A minibinder against a Lentzea polyketide cyclase, swap by swap

The starting design is a helical minibinder of 67 residues, set against a polyketide cyclase from Lentzea.

Starting binder: SSLLEGFNLSDKTQKKIESIYSALPEENQKAIKKIIKSFKEKYKSGKLTEEEVVNKLLDMIRDALMD

Target, possibly one domain of the full protein: MDVTTLALTVELEVAAPADEVFDAVSDPTRVPAWSPECVHVEWTDGAAAAVPGARFSARNRAGEWEWEVMCEVVEVRKPRTFSWVVLGLHDPSLPSSTWRYELTDRPGGGTLITQTFRHGAGGSHLVTAMRTEPEHADALYEFRRGVLLHNITTTMRATATELGWLRE

Structure prediction before any mutation:
């Protein structure tokens, strides 16, 4: 399978206005409170806020494994769009993935949160694994897709739960 | 465990694989079962040692998680 076809869209409707949702989802340093894998995020290289070109590192954990990725903010349009890329494993100029939040107003003052992921042309650990074990490449692709879907869905629901955005 | 039935791997190795596998959502476990089945056949045929099965499987899972 071609990794550049790996894409996901996950939606969640919440009972909070878009400005409030945007302030939460556009601050990557809050992700460790919600993510099943991310344990720390900090701005790097003199950055202090979510502006285009600002970089942040994310330290992640799964079981006994820990790793770090470097990210760069590419679009900030309050209260509509927040997007970042993960820098490529071997070439930082060639992103391994693009992540995007889009917020749409809903009747009654709520918001539809749409999060998208798309694997880019840049290097990733998935690409390395698929090249190293080509007979298992399709299974690795599907496994990664499932992990992404679970992590995105869990993070979005945990965010909404913690911040009181779910109706009822 | 039915996941590693017929492998005859050491208890330490079985526990490690089962711990990682059980932490995965049920829908994600299907892809890992395919890889485990492939490695089981290679182990039975002598193409992989126990150490090679462990190292390859864990490396593949780690790399697929680490992005």
């Amino acid at each position: 399978m071609d990794v550049t076809t790996l894409a996901l869209t996950v939606e969640l409707e919440v009972a909070a206005p878009a400005d409030e949702v945007f302030d939460a989802v556009s601050d990557p340093t809050r992700v460790p409170a919600w993510s099943p894998e991310c344990v720390h995020v900090e701005w790097t290289d003199g950055a202090a806020a979510a502006v285009p070109g600002a970089r942040f590192s994310a330290r992640n954990r799964a079981g006994e494994w820990e790793w770090e990725v470097m990210c760069e903010v590419v679009e900030v349009r309050k209260p509509r769009t927040f997007s970042w890329v993960v820098l490529g494993l071997h070439d930082p100029s060639l992103p391994s993935s693009t992540w995007r939040y889009e917020l749409t107003d809903r009747p009654g003052g709520g918001t539809l949160i749409t999060q998208t992921f798309r694997h880019g042309a840049g290097g990733s650990h998935l690409v390395t694994a698929m090249r190293t074990e080509p007979e298992h490449a399709d299974a690795l692709y599907e496994f990664r897709r499932g992990v992404l879907l679970h992590n995105i869905t869990t993070t979005m629901r945990a965010t909404a739960t913690e911040l009181g955005w779910l109706r009822e | 465990s039915s996941l590693l039935e017929g492998f005859n791997l050491s208890d330490k190795t079985q526990k490690k694989i089962e711990s990682i596998y059980s932490a995965l959502p049920e829908e994600n476990q299907k892809a890992i079962k395919k890889i485990i089945k492939s490695f089981k056949e290679k182990y039975k045929s002598g193409k992989l040692t126990e150490e090679e099965v462990v190292n390859k499987l864990l490396d593949m899972i780690r790399d697929a998680l680490m992005d």

The binder's second and third helices lie against a target helix carrying A139, L140, F143 and V147. Binder L24, I32, I61 and L65 gather around target F143, while K42 and K56 form salt bridges with target E135 and E133. The binder's C-terminal end runs past target W65 and W67 to reach H125 and L126.

All structures and outcomes here are computer predictions, and none has been tested in the laboratory. Each mutant is made from, and compared with, the best design so far, called the incumbent. Swaps always refer to binder residues.

The first mutant, S38→N, gives a predicted loss. In the binder's second helix, serine hydrogen-bonds to target E135 and H136. Asparagine keeps its hold on the histidine but misses the glutamate, which may account for the loss in this setting. The starting design stays.

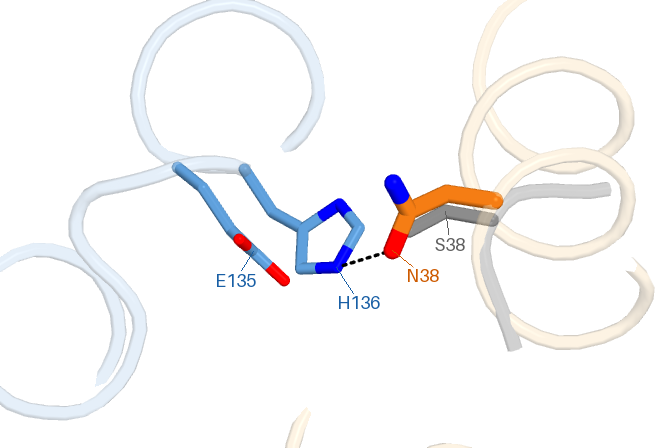
S38→N beside target E135 and H136, with the old side chain in gray, the new one in orange and target residues in blue. Each close-up shows one of several predicted models, with close polar atoms joined by dashes; the text follows the consensus of the predictions, so the two can differ.

With I20→L, K40→R and D67→S together, the modelled interface deteriorates sharply. L20 in the first helix picks up target W65, and position 40 makes no lasting contact with either side chain. At the C-terminus, aspartate had touched target S124 and hydrogen-bonded to the backbone of H125 and L126, whereas serine simply rests against L126 and R144. Losing those bonds could matter, but the swaps cannot be judged separately, and none is kept.

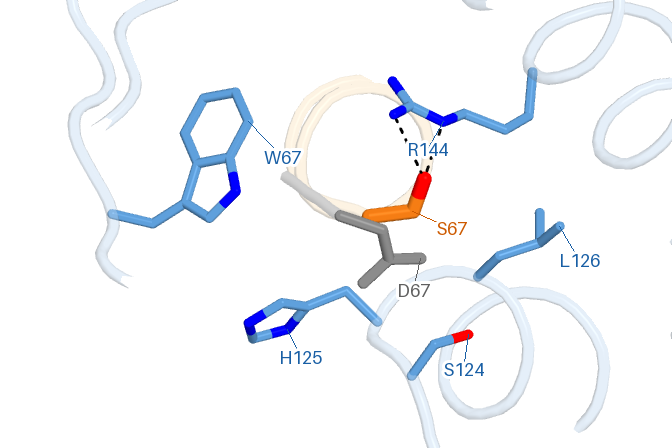
D67→S among target W67, S124, H125, L126 and R144.

The pair I20→Q and L58→Q is computed to be unfavorable. Q20 reaches target W65, but Q58 in the third helix only grazes the ring that leucine lay against. The backbone hydrogen bond from binder M66 to target W67 also disappears. Polar amides may be poor substitutes for hydrocarbon beside this tryptophan.

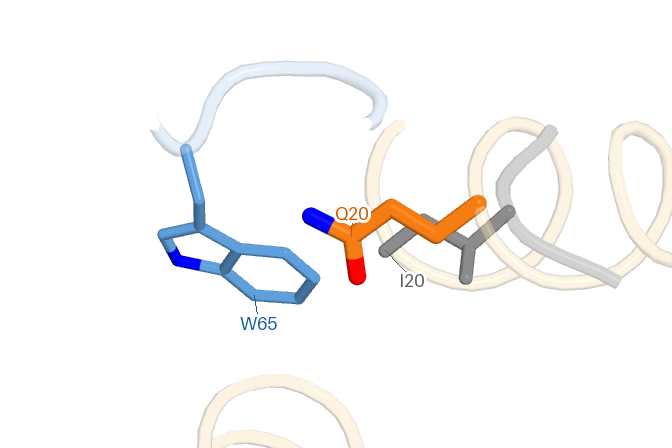
I20→Q next to target W65.

Combining F39→L, M60→V and I61→G brings a large predicted loss. The mutant has no reliable placement, so only the old contacts can guide us: F39 met target H136, M60 spanned E133, H136 and L140, and I61 touched both W65 and F143. Every swap shrinks a hydrophobic side chain, and glycine also tends to destabilize helices, so the binding face is probably hollowed out.

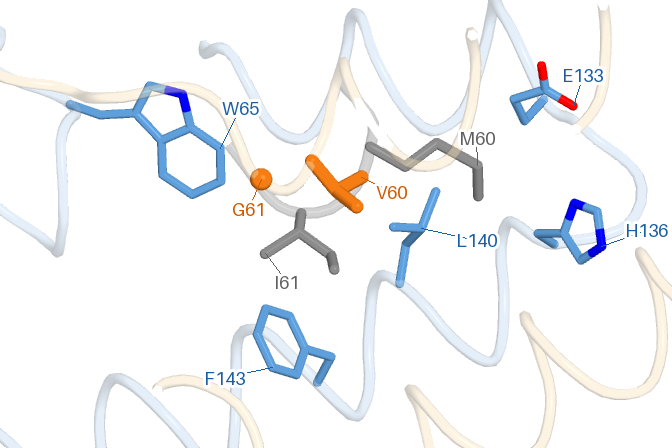
M60→V and I61→G, laid onto the earlier design's pose, with target W65, E133, H136, L140 and F143.

The mutant carrying N28→S, S38→N and D67→S shows a large predicted gain. Early in the second helix, N28 had leaned on target F143, G146 and V147. The smaller serine hydrogen-bonds to the backbone of F143 and V147, perhaps allowing a closer fit. N38 now bonds to both target E135 and H136, and S67 bonds to the backbone of L126 and, through its own backbone, to R144. Elsewhere, binder E27 gains a salt bridge with target R145 and L65 reaches target A62, though L58 slips off W65.

All three swaps enter the new incumbent. S38→N lost on its own and D67→S belonged to a losing mutant, so it is tempting to credit N28→S. That swap is never tested alone, however, and the gain may depend on the combination.

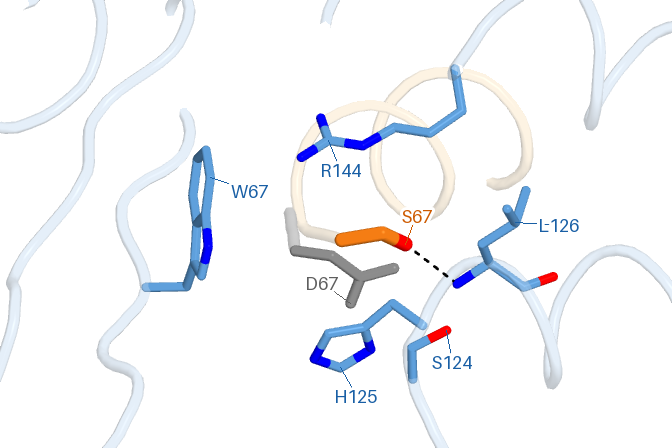
D67→S with target W67, S124, H125, L126 and R144.

S28→L, I35→T and S67→Y are computed to be strongly unfavorable, and the model finds no convincing way to seat the mutant. Both serines had hydrogen-bonded to target backbone, which leucine's side chain cannot do and tyrosine may be too long to reproduce. Threonine, meanwhile, offers less hydrophobic surface than I35 did to target H136, A139 and L140. Any of these could contribute.

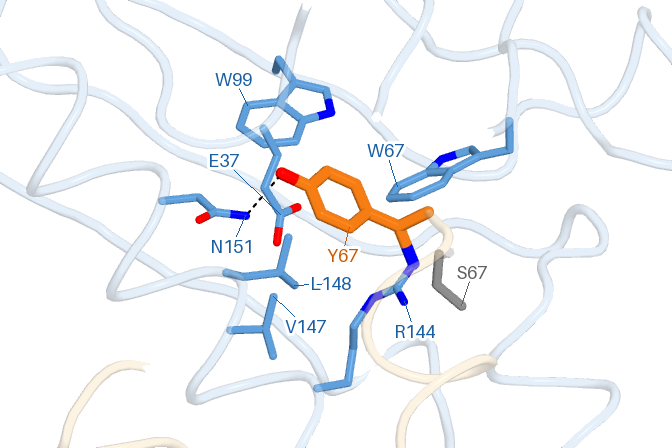
S67→Y with target E37, W67, R144, V147 and neighboring residues.

E27→H with M66→W produces a predicted loss. H27 trades the salt bridge to target R145 for a hydrogen bond to E142. Tryptophan at binder position 66 still touches target W67 and H125, but the backbone hydrogen bond to W67 is gone, and binder L65 leaves target A62. Binder L58 returns to target W65, which apparently does not make up for these losses.

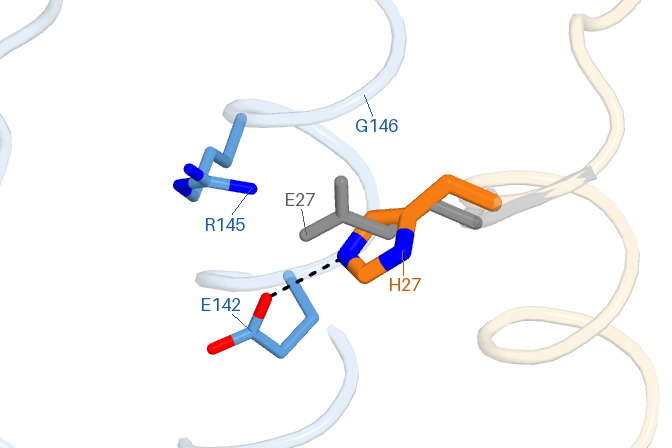
E27→H near target E142, R145 and G146.

L24→T leaves the modelled interface about as good as before. From the loop between the first two helices, threonine touches target F143 just as leucine did. Binder E27 shifts from target R145 to L149 and H150, while P25 loses target G146 and A31 loses A139. This edge seems able to rearrange at little cost, so the E27 salt bridge looks dispensable. The incumbent keeps its leucine.

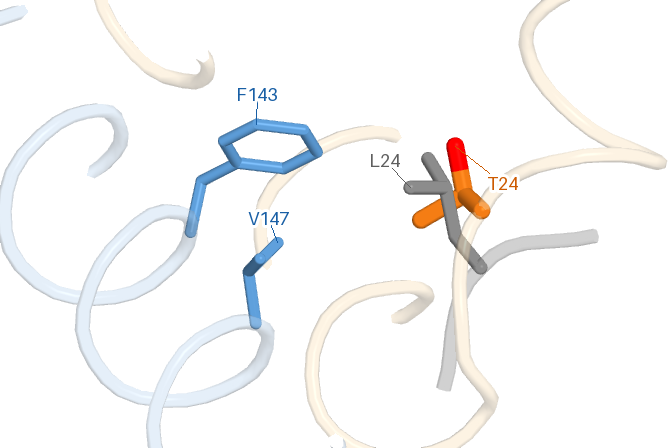
L24→T beside target F143 and V147.

With A64→V, the modelled interface improves. Alanine, late in the third helix, touched target F143 and made a backbone hydrogen bond to R144. Valine retains both and also fits against L140 and R144, suggesting that its extra methyl groups fill spare room in a largely nonpolar recess. Binder L65 gives up its contact with target F143 and its bond to R144, yet the balance is favorable. Here the gain belongs to a single swap, and V64 joins the incumbent.

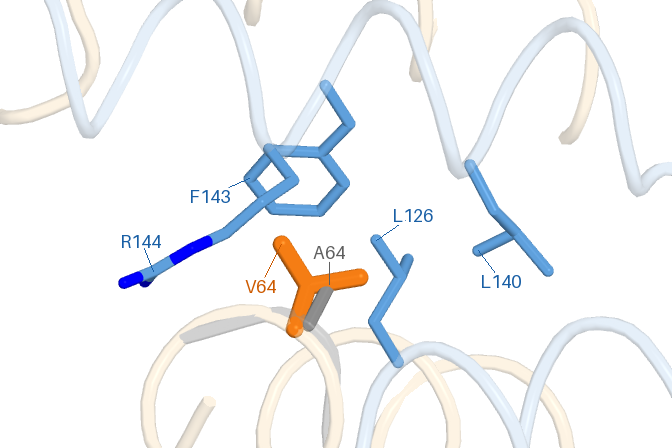
A64→V among target L126, L140, F143 and R144.

I20→S, A31→S and L58→Q together yield a predicted loss. In the incumbent, I20 has come to rest on target W65, and serine no longer reaches it. S31 adds a hydrogen bond to the backbone of target F143 but loses A139, while Q58 only brushes E64 and W65. A salt bridge that binder K16 has formed with target E64 breaks as well. The new hydrogen bond does not rescue a mutant that plausibly gives up too much hydrophobic contact.

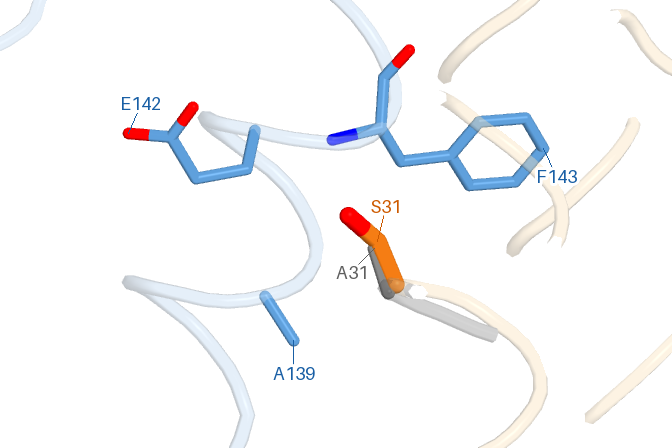
A31→S against target A139, E142 and F143.

The modelled interface deteriorates severely with K16→D and V64→D. The binder adopts a different pose, with D16 at target G63 and D64 hydrogen-bonded to target H125, away from L140 and F143. Both swaps introduce an acid where it seems ill suited: position 16 had paired with a target glutamate, and position 64 sat in a recess where a charge would be costly to bury. The new contacts reflect a displaced binder, and the incumbent stands.

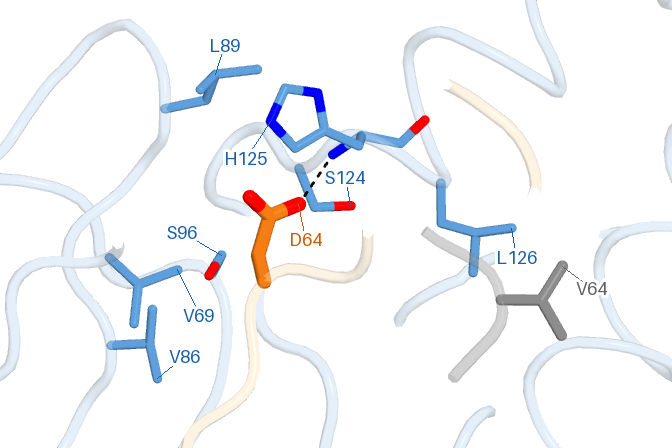
V64→D, with the old binder laid onto the new pose, near target S124, H125 and L126.

A31→W alone causes a large predicted loss. Alanine nestles against target A139, E142 and F143, whereas tryptophan keeps E142 and F143 but loses A139. Binder S28 also loses its hydrogen bond to the F143 backbone, P25 leaves target G146, and K16 parts from target E64. The bulky ring probably props the helices apart, and renewed contacts from binder L58 and L65 do not compensate.

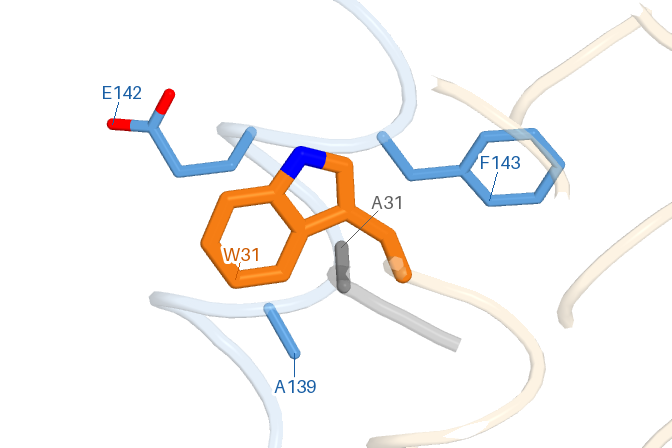
A31→W against target A139, E142 and F143.

K16→R and K56→R are computed to be favorable. Both salt bridges persist, to target E64 and E133 respectively. R16 also lies along target E64, as binder I20 now does, although N38 loses its hydrogen bonds to target E135 and H136. Arginine's longer reach and broad charged tip may suit these carboxylates better than lysine does. The individual contributions are unknown, and both arginines pass into the incumbent.

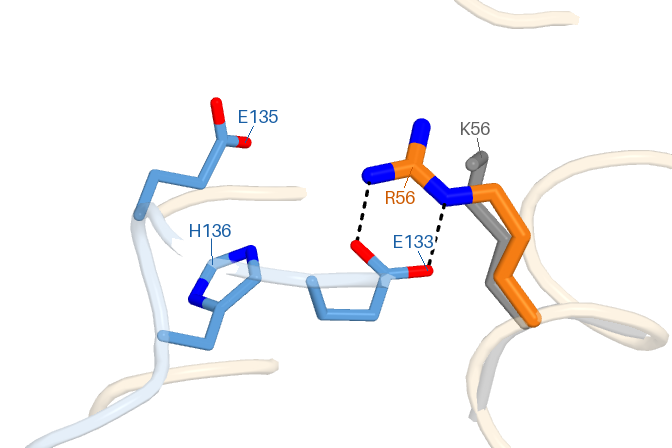
K56→R with target E133, E135 and H136.

The combination L24→F, A31→V and V64→E leads to a steep predicted loss, with no trustworthy pose. All three positions had touched target F143. Phenylalanine adds bulk at its edge, valine may crowd the tight spot at position 31, and glutamate brings a charge to the nonpolar seat of V64. These readings agree with earlier mutants, but none is isolated here.

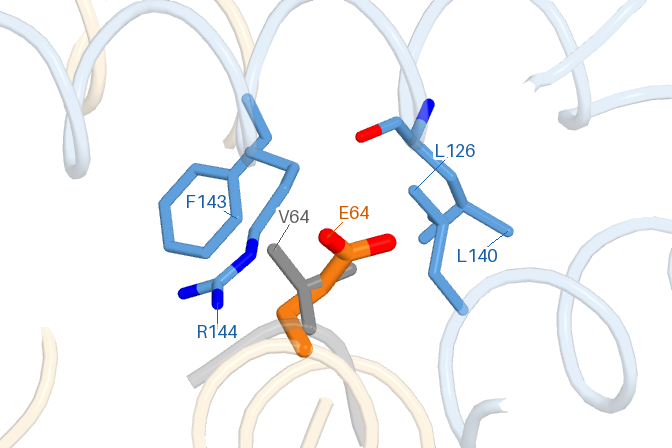
V64→E with target L126, L140, F143 and R144.

R62→V is computed to be unfavorable. Both side chains touch target W65 from the third helix, but with valine, binder I61 loses that ring and I20 loses target E64, while N38 regains a hydrogen bond to target H136. Arginine can lay its long chain and positive charge across an aromatic face. Short, branched valine cannot, and it may also unsettle the helix. R62 stays.

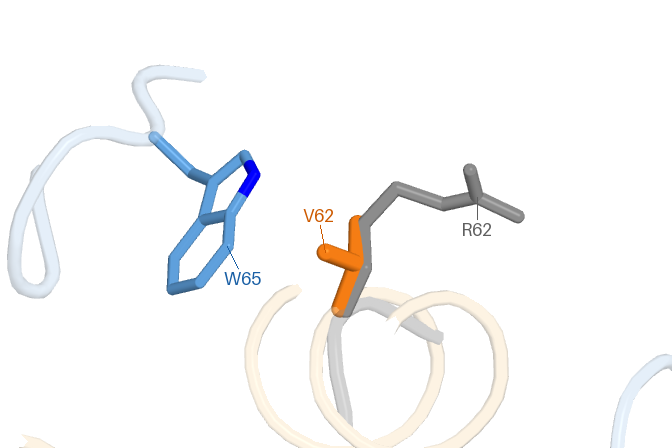
R62→V beside target W65.

With I35→L, N38→H and R56→K, the modelled interface deteriorates. Leucine keeps target H136 and A139 but misses L140, which isoleucine reached. H38 touches target H136 as asparagine did, though binder F39 loses it, and K56 preserves the salt bridge to target E133. Poorer packing along the second helix is a plausible cause, but the return to lysine may contribute too.

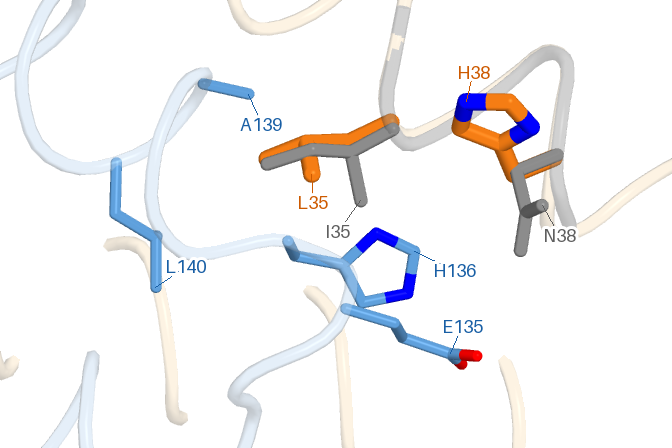
I35→L and N38→H with target E135, H136, A139 and L140.

The best design overall is therefore the incumbent carrying K16→R, N28→S, S38→N, K56→R, A64→V and D67→S. It represents a large predicted gain over the start, and its interface is modelled with confidence.

Final binder: SSLLEGFNLSDKTQKRIESIYSALPEESQKAIKKIIKNFKEKYKSGKLTEEEVVNRLLDMIRDVLMS

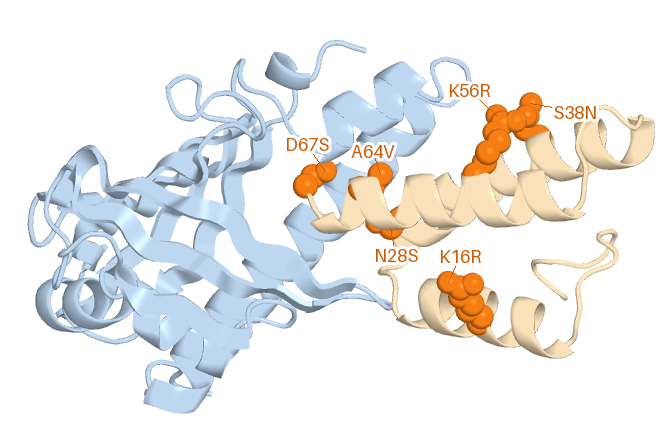
The final complex, with the target in pale blue, the binder in pale orange and side chains that differ from the start as orange spheres.

For this target, the predictions favor a close hydrophobic fit around its L140, F143 and W65, supplied by binder I32, I35, M60, I61, V64 and L65, with F39 against target H136. Size should match the space: valine does better than alanine at binder position 64, while alanine does far better than tryptophan at 31. Position 24 accepts leucine or threonine.

Around that core, the predictions favor small polar residues at binder positions 28 and 67, bonding to target backbone, though the evidence comes from combined swaps. They also favor positive side chains facing the target's E64, E133 and E135, here R16, R56 and K42, and arginine over valine at 62, against target W65. The preserved backbone bond from binder M66 to target W67 is a further feature of the best design. They argue against bulk at 31 and, less directly, against acids at 16 or 64, shrinking the central hydrophobic residues, and polar replacements for I20 and L58.